# A nanobody against a putative acetyltransferase from Symbiobacterium

Target sequence: MVEVRFWRLNDLPWLLHMAAVTDWEIMNPTDRAVARPEVVQANAHRNLLATLASPGGTAFVADDGGRPVGFLLIGIRPDDRTGEWQGYMADIYLLPEYRGKGIAKRLHEAGEWYLRQLGIRRITNWVHATNPLGQKASQARGFRVWGVMMEKLLTG

Starting nanobody, numbered sequentially along its chain: QVQLQESGGGLVQAGGSLRLSCAASGRIDRLHAVGWYRQAPGKERELVATILRSGVKLYADSVRGRFTIARDNAKNTVYLQMNSLNPEDTAVYYCNAQRRKSGTGDLRDYWGQGTQVTVSS

Computed backbone of the complex, before any changes:
């Protein structure tokens, strides 16, 4: 039976590994074609550790009989314009064989509960334009598009 | 409105066990969360364990492995089994129920009166 729980220190090696896997998996093809895997891994590790060490930062783990099978990373940061403290769900990941079973919804429920205890009234996440399924999943959990980040490549 | 009544507190020696009960006046399976908090003298009230609507159980690090939360939806009761108690567990234990407010997204908290747990060395 899969349980959702707070992360523990013993989860850290698994979380570090999966943060890197997650970042690599969601990277768009243009970026992946030029990305250096060791740099992506180092950045994923740094981001995870910084988030967990920050005030209010935490993670939830989906645990199948002692084996981690998914996670949700949570941080708190001020809005760039207003300074309002808001939560962000930095990463959510499930091993492929655990998807489509309601586990992500339970991870989100735990994360939302946690942020509400801190008095947080807004949660943000980031979904790449190349991930329409992720956008649909976020909208089903009550997110709406708040803004878009646009790119212009200066090549050639 | 949710009314909550705790029972099962008392005095116990270190290493002992207690089971707290919290009877609710209404259904607990629709609540955002239902669970236990505690407050020791001079300290802030802190989470002990809570059960979310879906049945997800969350524990504070200090009690993980020693305490077990359970709910009985038919009896509208939540239980806290406390094993391997130590003096640092001494506190007033409060049952808490959380319901989402319509319109604002905030939580409405309901609290019991509290039950004293004292663990002697």
């Amino acid at each position: 039976m899969v349980e959702v729980r707070f992360w523990r220190l013993n989860d850290l090696p698994w979380l570090l590994h999966m943060a890197a896997v997650t970042d690599w998996e969601i990277m768009n093809p243009t970026d992946r074609a030029v990305a250096r895997p060791e740099v992506v891994q180092a950045n994923a590790h740094r981001n995870l550790l910084a988030t967990l060490a920050s005030p209010g930062g935490t993670a939830f783990v989906a645990d199948d009989g002692g084996r981690p099978v998914g996670f949700l990373l949570i941080g708190i940061r001020p809005d760039d314009r207003t300074g309002e403290w808001q939560g962000y769900m930095a990463d959510i990941y499930l091993l492929p064989e655990y998807r489509g079973k309601g586990i992500a919804k339970r991870l989100h429920e735990a994360g939302e509960w946690y942020l509400r205890q801190l008095g947080i009234r807004r949660i943000t996440n980031w979904v790449h334009a190349t991930n329409p399924l992720g956008q649909k999943a976020s909208q089903a959990r009550g997110f709406r598009v708040w803004g878009v980040m646009m790119e212009k490549l200066l090549t050639g | 409105q949710v009314q909550l009544q705790e029972s099962g507190g008392g005095l116990v020696q270190a290493g002992g066990s207690l089971r707290l009960s919290c009877a609710a006046s209404g259904r607990i399976d629709r609540l955002h969360a239902v669970g236990w908090y505690r407050q020791a003298p001079g300290k802030e009230r802190e989470l002990v364990a809570t059960i979310l609507r879906s049945g997800v159980k969350l524990y504070a690090d200090s009690v993980r492995g020693r305490f077990t939360i359970a709910r009985d939806n038919a009896k509208n009761t939540v239980y806290l089994q406390m094993n391997s108690l130590n003096p640092e567990d001494t506190a007033v234990y409060y049952c808490n129920a959380q319901r989402r407010k319509s319109g604002t997204g905030d939580l409405r908290d309901y609290w019991g009166q509290g039950t004293q747990v004292t663990v002697s060395s």

All structures and outcomes described here are computed predictions of the binding interface, not measurements.

## 1. Val56Thr

Val56, in the binder's CDR2, rests against target Val4 and Arg106. Mutating it to threonine is predicted to favor binding, and the variant becomes the best design so far.

Thr56 keeps the contact with Val4 but not with Arg106, and binder Gln98 loses a hydrogen bond to target Gln117. These contacts do not explain the gain, although a hydroxyl on a valine-sized side chain may suit this partly polar spot.

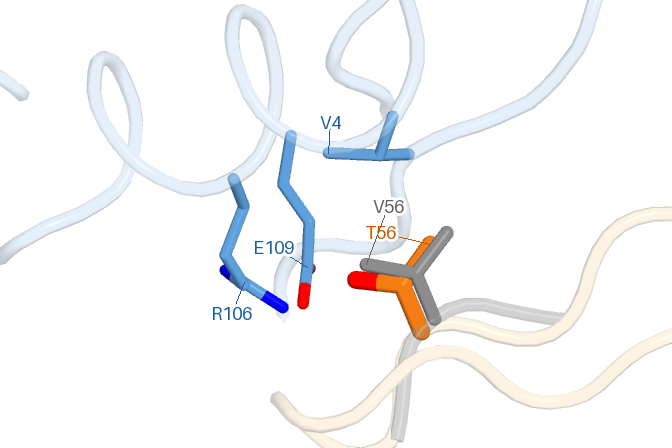
Val56Thr near target Val4, Arg106 and Glu109, with the old side chain gray, the new one orange and target residues blue. Dashes in these pictures mark polar contacts in a single prediction; the discussion ignores those that don't recur across predictions.

## 2. Leu58Ile and Tyr59Arg

In CDR2, Leu58 lies against target Arg5, Phe60 and Trp113, while Tyr59 only grazes Phe6. The Leu58Ile, Tyr59Arg variant is predicted to bind far more weakly than the best design so far and is set aside.

Ile58 touches Phe6, Ala110 and Trp113, and Arg59 finds no lasting partner. New polar contacts from binder Leu107 and Asp109 to target Arg116 do not compensate. Isoleucine branches closer to the backbone than leucine and may fit less well, but either mutation could be responsible.

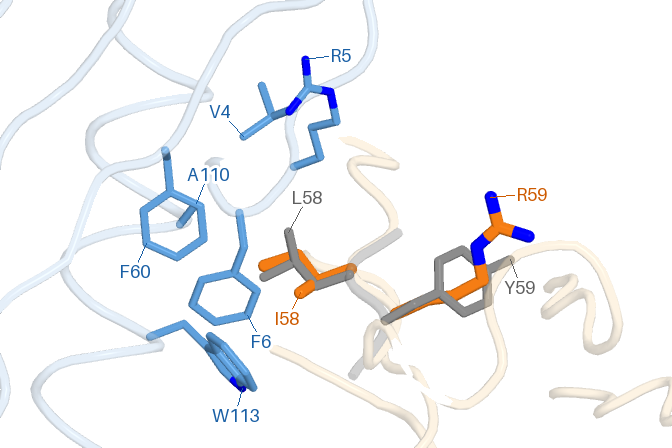
Leu58Ile and Tyr59Arg with target Arg5, Phe6, Phe60, Ala110 and Trp113.

## 3. Arg53Tyr and Thr56Tyr

The backbone of CDR2 Arg53 hydrogen-bonds to target Glu109, and Thr56 touches Val4. With tyrosine at both positions, the binder is expected to hold the target much less well, and the pair is dropped.

No reliable bound arrangement emerges. A ring at position 56 could crowd the interface, and removing Arg53 takes a positive charge from the vicinity of Glu109, but these effects cannot be separated.

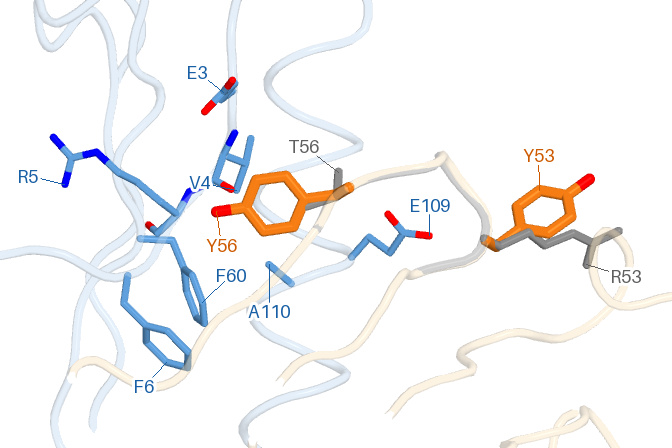
Arg53Tyr and Thr56Tyr overlaid on the earlier design's pose, near target Val4, Phe6, Phe60 and Glu109.

## 4. Leu58Val

This step changes only binder Leu58, the neighbor of target Arg5, Phe60 and Trp113. Predicted binding after Leu58Val is sharply reduced, so leucine stays.

The variant cannot be placed on the target with confidence. Valine is hydrophobic but one carbon shorter, and probably cannot fill the space beside the aromatic rings as leucine does.

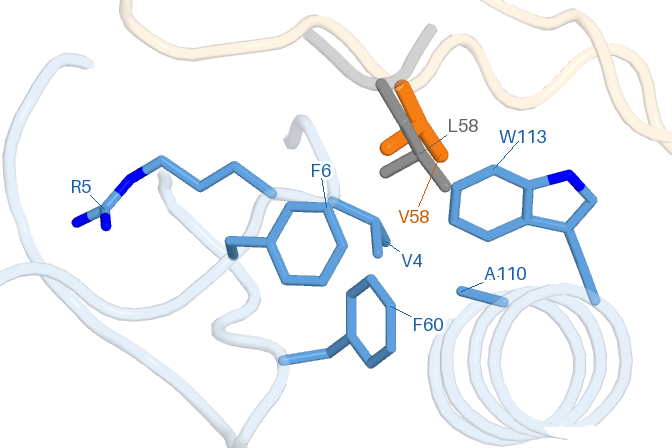
Leu58Val with target Phe6, Phe60 and Trp113.

## 5. Ser54Lys

CDR2 Ser54 hydrogen-bonds to target Glu109 through both backbone and side chain. Ser54Lys strongly disfavors predicted binding and is not kept.

The binding geometry becomes uncertain. Although lysine could in principle pair with glutamate, it seems a poor substitute for a short hydroxyl group that bonds at close range.

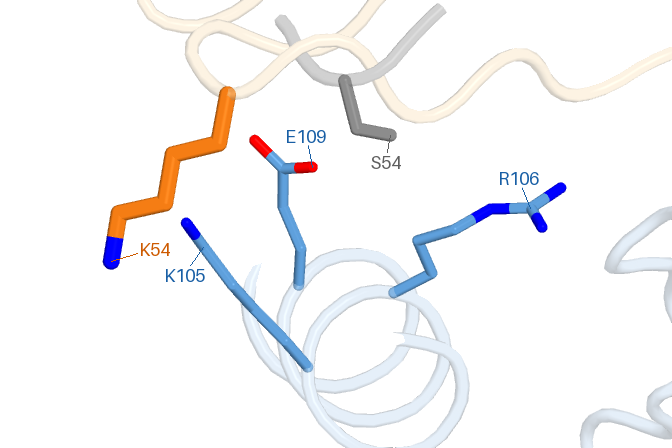
Ser54Lys with target Lys105, Arg106 and Glu109.

## 6. Gln98Glu

Gln98, in CDR3, now makes only glancing contact with target Trp113 and Gln117. The Gln98Glu variant has stronger computed binding than the best design so far and takes its place.

Glu98 forms a salt bridge with target Arg116 and a hydrogen bond with Gln117. Binder Arg100 also no longer sits close to the like charge of Arg116. The likely benefit is electrostatic, since the side chain gains a complementary charge with almost no change in shape.

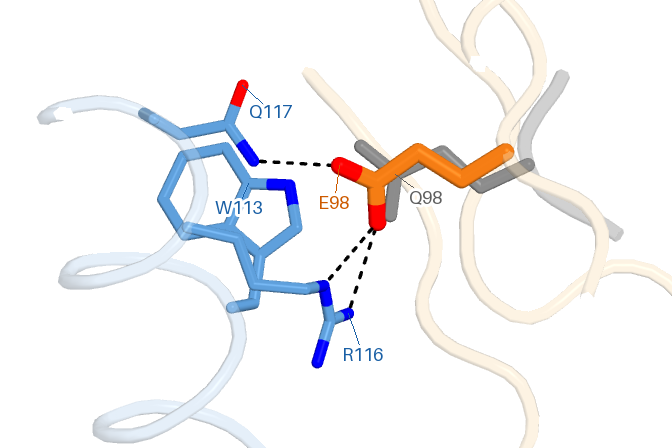
Gln98Glu with target Trp113, Arg116 and Gln117.

## 7. Leu52Trp and Thr56Asn

CDR2 Leu52 sits against Glu109, Ala110 and Trp113 on a target helix. Thr56 touches Val4 and, in the current model, hydrogen-bonds to target Arg106. The binder bearing Leu52Trp and Thr56Asn is predicted to adhere far worse than the best design so far, and both are discarded.

There is no dependable model of this complex. Tryptophan may be too bulky against the helix, or asparagine may fail to reproduce threonine's mixed polar and nonpolar contacts.

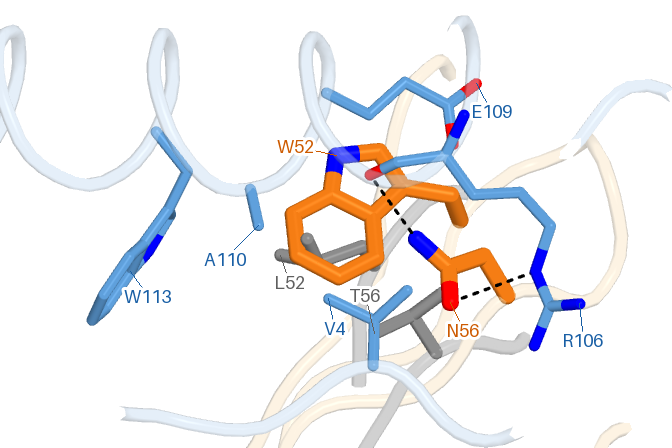
Leu52Trp and Thr56Asn with target Val4, Arg106, Glu109, Ala110 and Trp113.

## 8. Leu58Trp

Binder Leu58 now contacts target Phe6 as well as Arg5, Phe60 and Trp113. After Leu58Trp, modelled binding falls steeply, and leucine is retained.

The binder's position is unresolved. Aromatic surroundings do not guarantee room for another ring, and since the smaller valine also fares badly, the site probably selects for a particular size and shape.

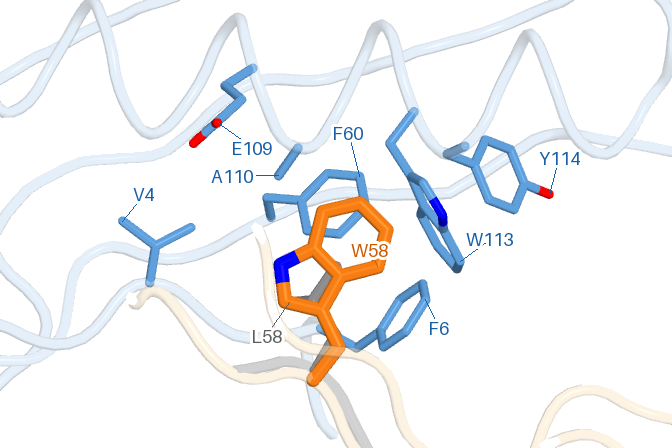
Leu58Trp overlaid on the earlier design's pose, among target Phe6, Phe60, Trp113 and Tyr114.

## 9. Lys101Asn and Leu107Tyr

In CDR3, Lys101 has no persistent contact with the target, while Leu107 leans on target Arg116. Together, Lys101Asn and Leu107Tyr favor predicted binding, and both join the best design so far.

Asn101 likewise has no regular partner, and Tyr107 lies against Arg116. Binder Glu98 adds close packing with that arginine but loses its hydrogen bond to Gln117. An aromatic face often suits arginine, and removing a lysine may ease repulsion, so neither mutation can take sole credit.

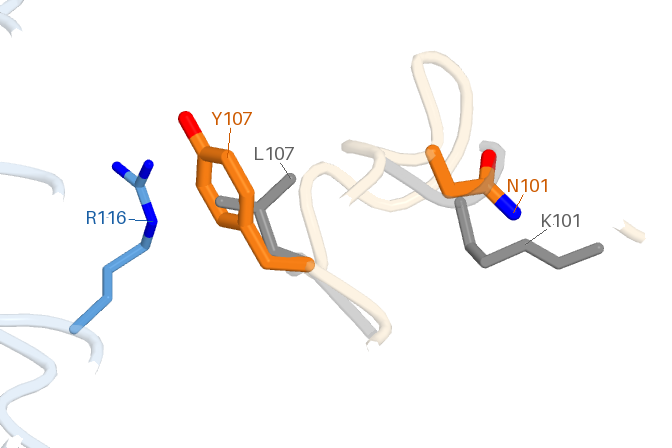
Lys101Asn and Leu107Tyr with target Arg116.

## 10. Leu58Tyr

Tyrosine replaces binder Leu58 amid target Arg5, Phe6, Phe60 and Trp113. This variant's computed binding is much weaker than that of the best design so far, which stands.

The prediction settles on no trustworthy complex. Like tryptophan, a rigid tyrosine ring probably cannot follow the contours that leucine fits.

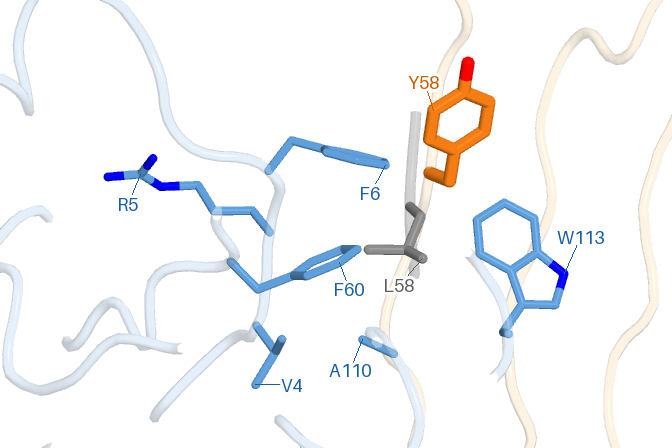
Leu58Tyr with target Arg5, Phe6, Phe60 and Trp113.

## 11. Glu98Tyr

Binder Glu98 lies against target Arg116 and forms a salt bridge with it. The binder bearing Glu98Tyr is expected to hold the target less well than the best design so far, so glutamate remains.

Tyr98 preserves the packing but not the salt bridge. Glutamate thus outperforms both neutral residues seen here, which suggests that its charge is what matters.

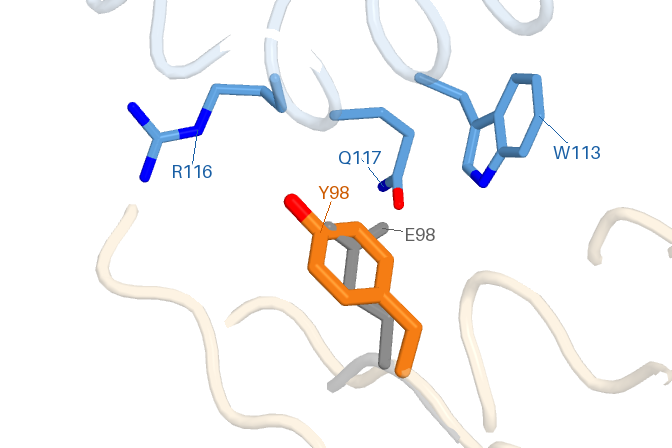
Glu98Tyr with target Trp113, Arg116 and Gln117.

## 12. Leu52His and Tyr59Asp

Binder Leu52 covers target Glu109, Ala110 and Trp113, and Tyr59 brushes Phe6. Predicted binding after Leu52His and Tyr59Asp is greatly reduced, and neither is adopted.

No convincing placement is found. A polar histidine may suit the nonpolar surface of Ala110 and Trp113 poorly, though the aspartate could also contribute.

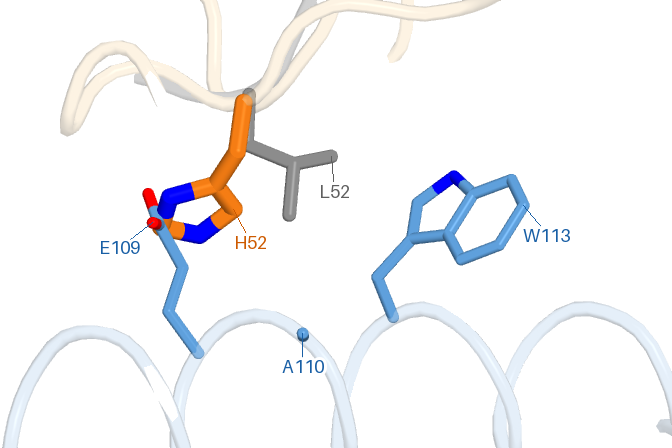
Leu52His overlaid on the earlier design's pose, beside target Glu109, Ala110 and Trp113.

## 13. Thr50Val

CDR2 Thr50 rests on target Trp113. Thr50Val has an essentially neutral influence on predicted binding, and the best design so far keeps threonine.

Val50 makes the same contact. The two side chains are nearly the same shape, so the hydroxyl appears to matter little here.

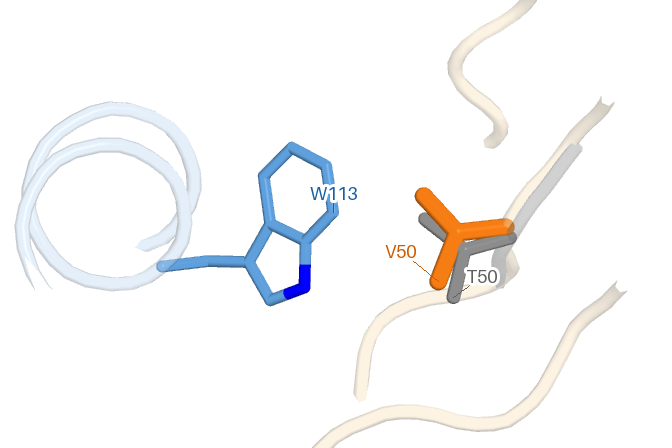
Thr50Val with target Trp113.

## 14. Ser54Trp

Tryptophan replaces binder Ser54, which has backbone and side-chain hydrogen bonds to target Glu109. The variant's predicted binding is far weaker than that of the best design so far, and serine stays.

Trp54 keeps the backbone bond and lies against target Lys105 and Glu109, but the side-chain bond is gone. Taken with the lysine result, this suggests that a larger side chain cannot make up for serine's well-placed hydroxyl.

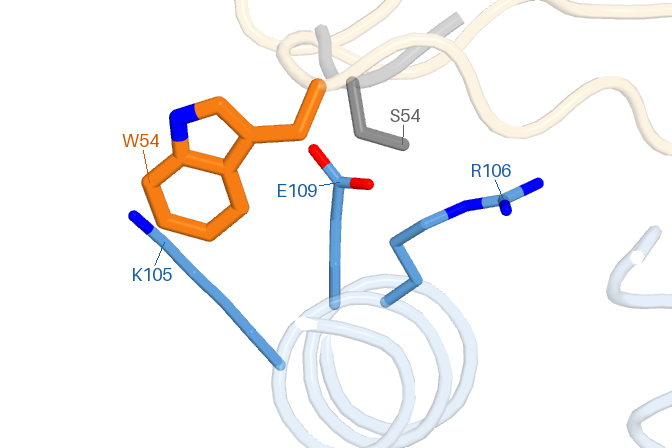
Ser54Trp with target Lys105, Arg106 and Glu109.

## 15. Leu52Glu

Binder Leu52, in contact with target Glu109, Ala110 and Trp113, is now mutated alone. The binder bearing Leu52Glu is predicted to adhere much worse than the best design so far and is set aside.

Its bound orientation is uncertain. Glutamate would put a charge on a largely nonpolar patch, next to the like charge of Glu109. Losing leucine's fit may also underlie the results with tryptophan and histidine, though each came with a second mutation.

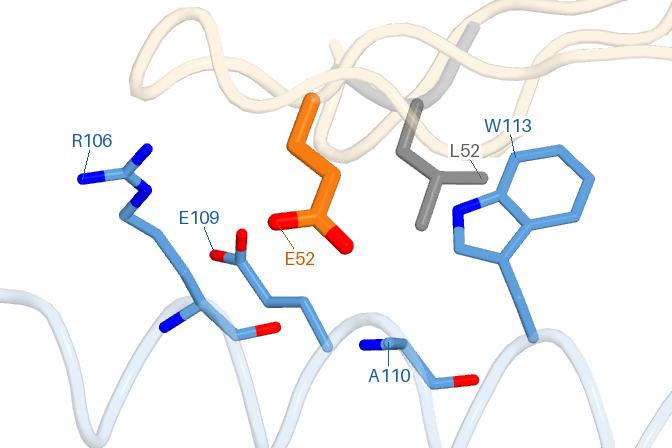
Leu52Glu with target Arg106, Glu109, Ala110 and Trp113.

## What the target asks of a binder

The best design overall comes from step 9 and carries Val56Thr, Gln98Glu, Lys101Asn and Leu107Tyr. It is predicted to bind far better than the starting nanobody, with a confidently modelled interface.

Final sequence: QVQLQESGGGLVQAGGSLRLSCAASGRIDRLHAVGWYRQAPGKERELVATILRSGTKLYADSVRGRFTIARDNAKNTVYLQMNSLNPEDTAVYYCNAERRNSGTGDYRDYWGQGTQVTVSS

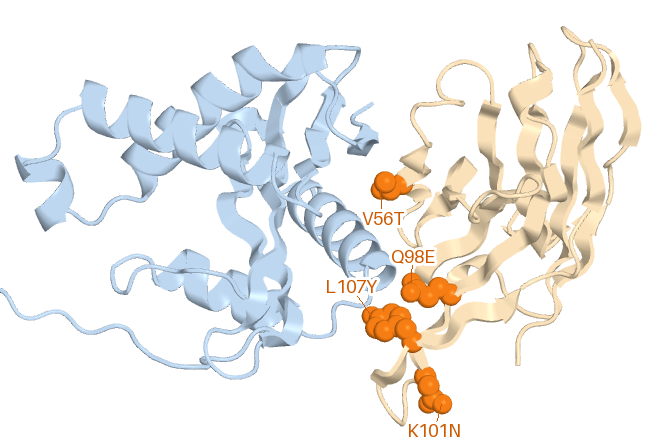
The final complex, with the target pale blue, the binder pale orange and the side chains that differ from the start as orange spheres.

The predictions favor a closely fitted nonpolar core around target Trp113, formed by binder Leu47, Thr50, Leu52 and Leu58. Leucine is preferred at 52, against the helix, and at 58, which also reaches the strand residues Arg5, Phe6 and Phe60. Position 50 accepts threonine or valine.

Around this core, they favor small hydroxyl-bearing residues: Ser54 bonds to target Glu109 alongside the backbone of binder Arg53, and Thr56 meets target Val4 and Arg106. Farther along the helix, target Arg116 is best served by a negative charge at binder position 98. Tyr107 also lies against that arginine, though it is assessed only together with Asn101, and binder Tyr37 hydrogen-bonds to target Gln117.

The predictions argue against shorter or aromatic side chains at 58, an acid at 52, long or bulky residues at 54, and giving up the charge at 98.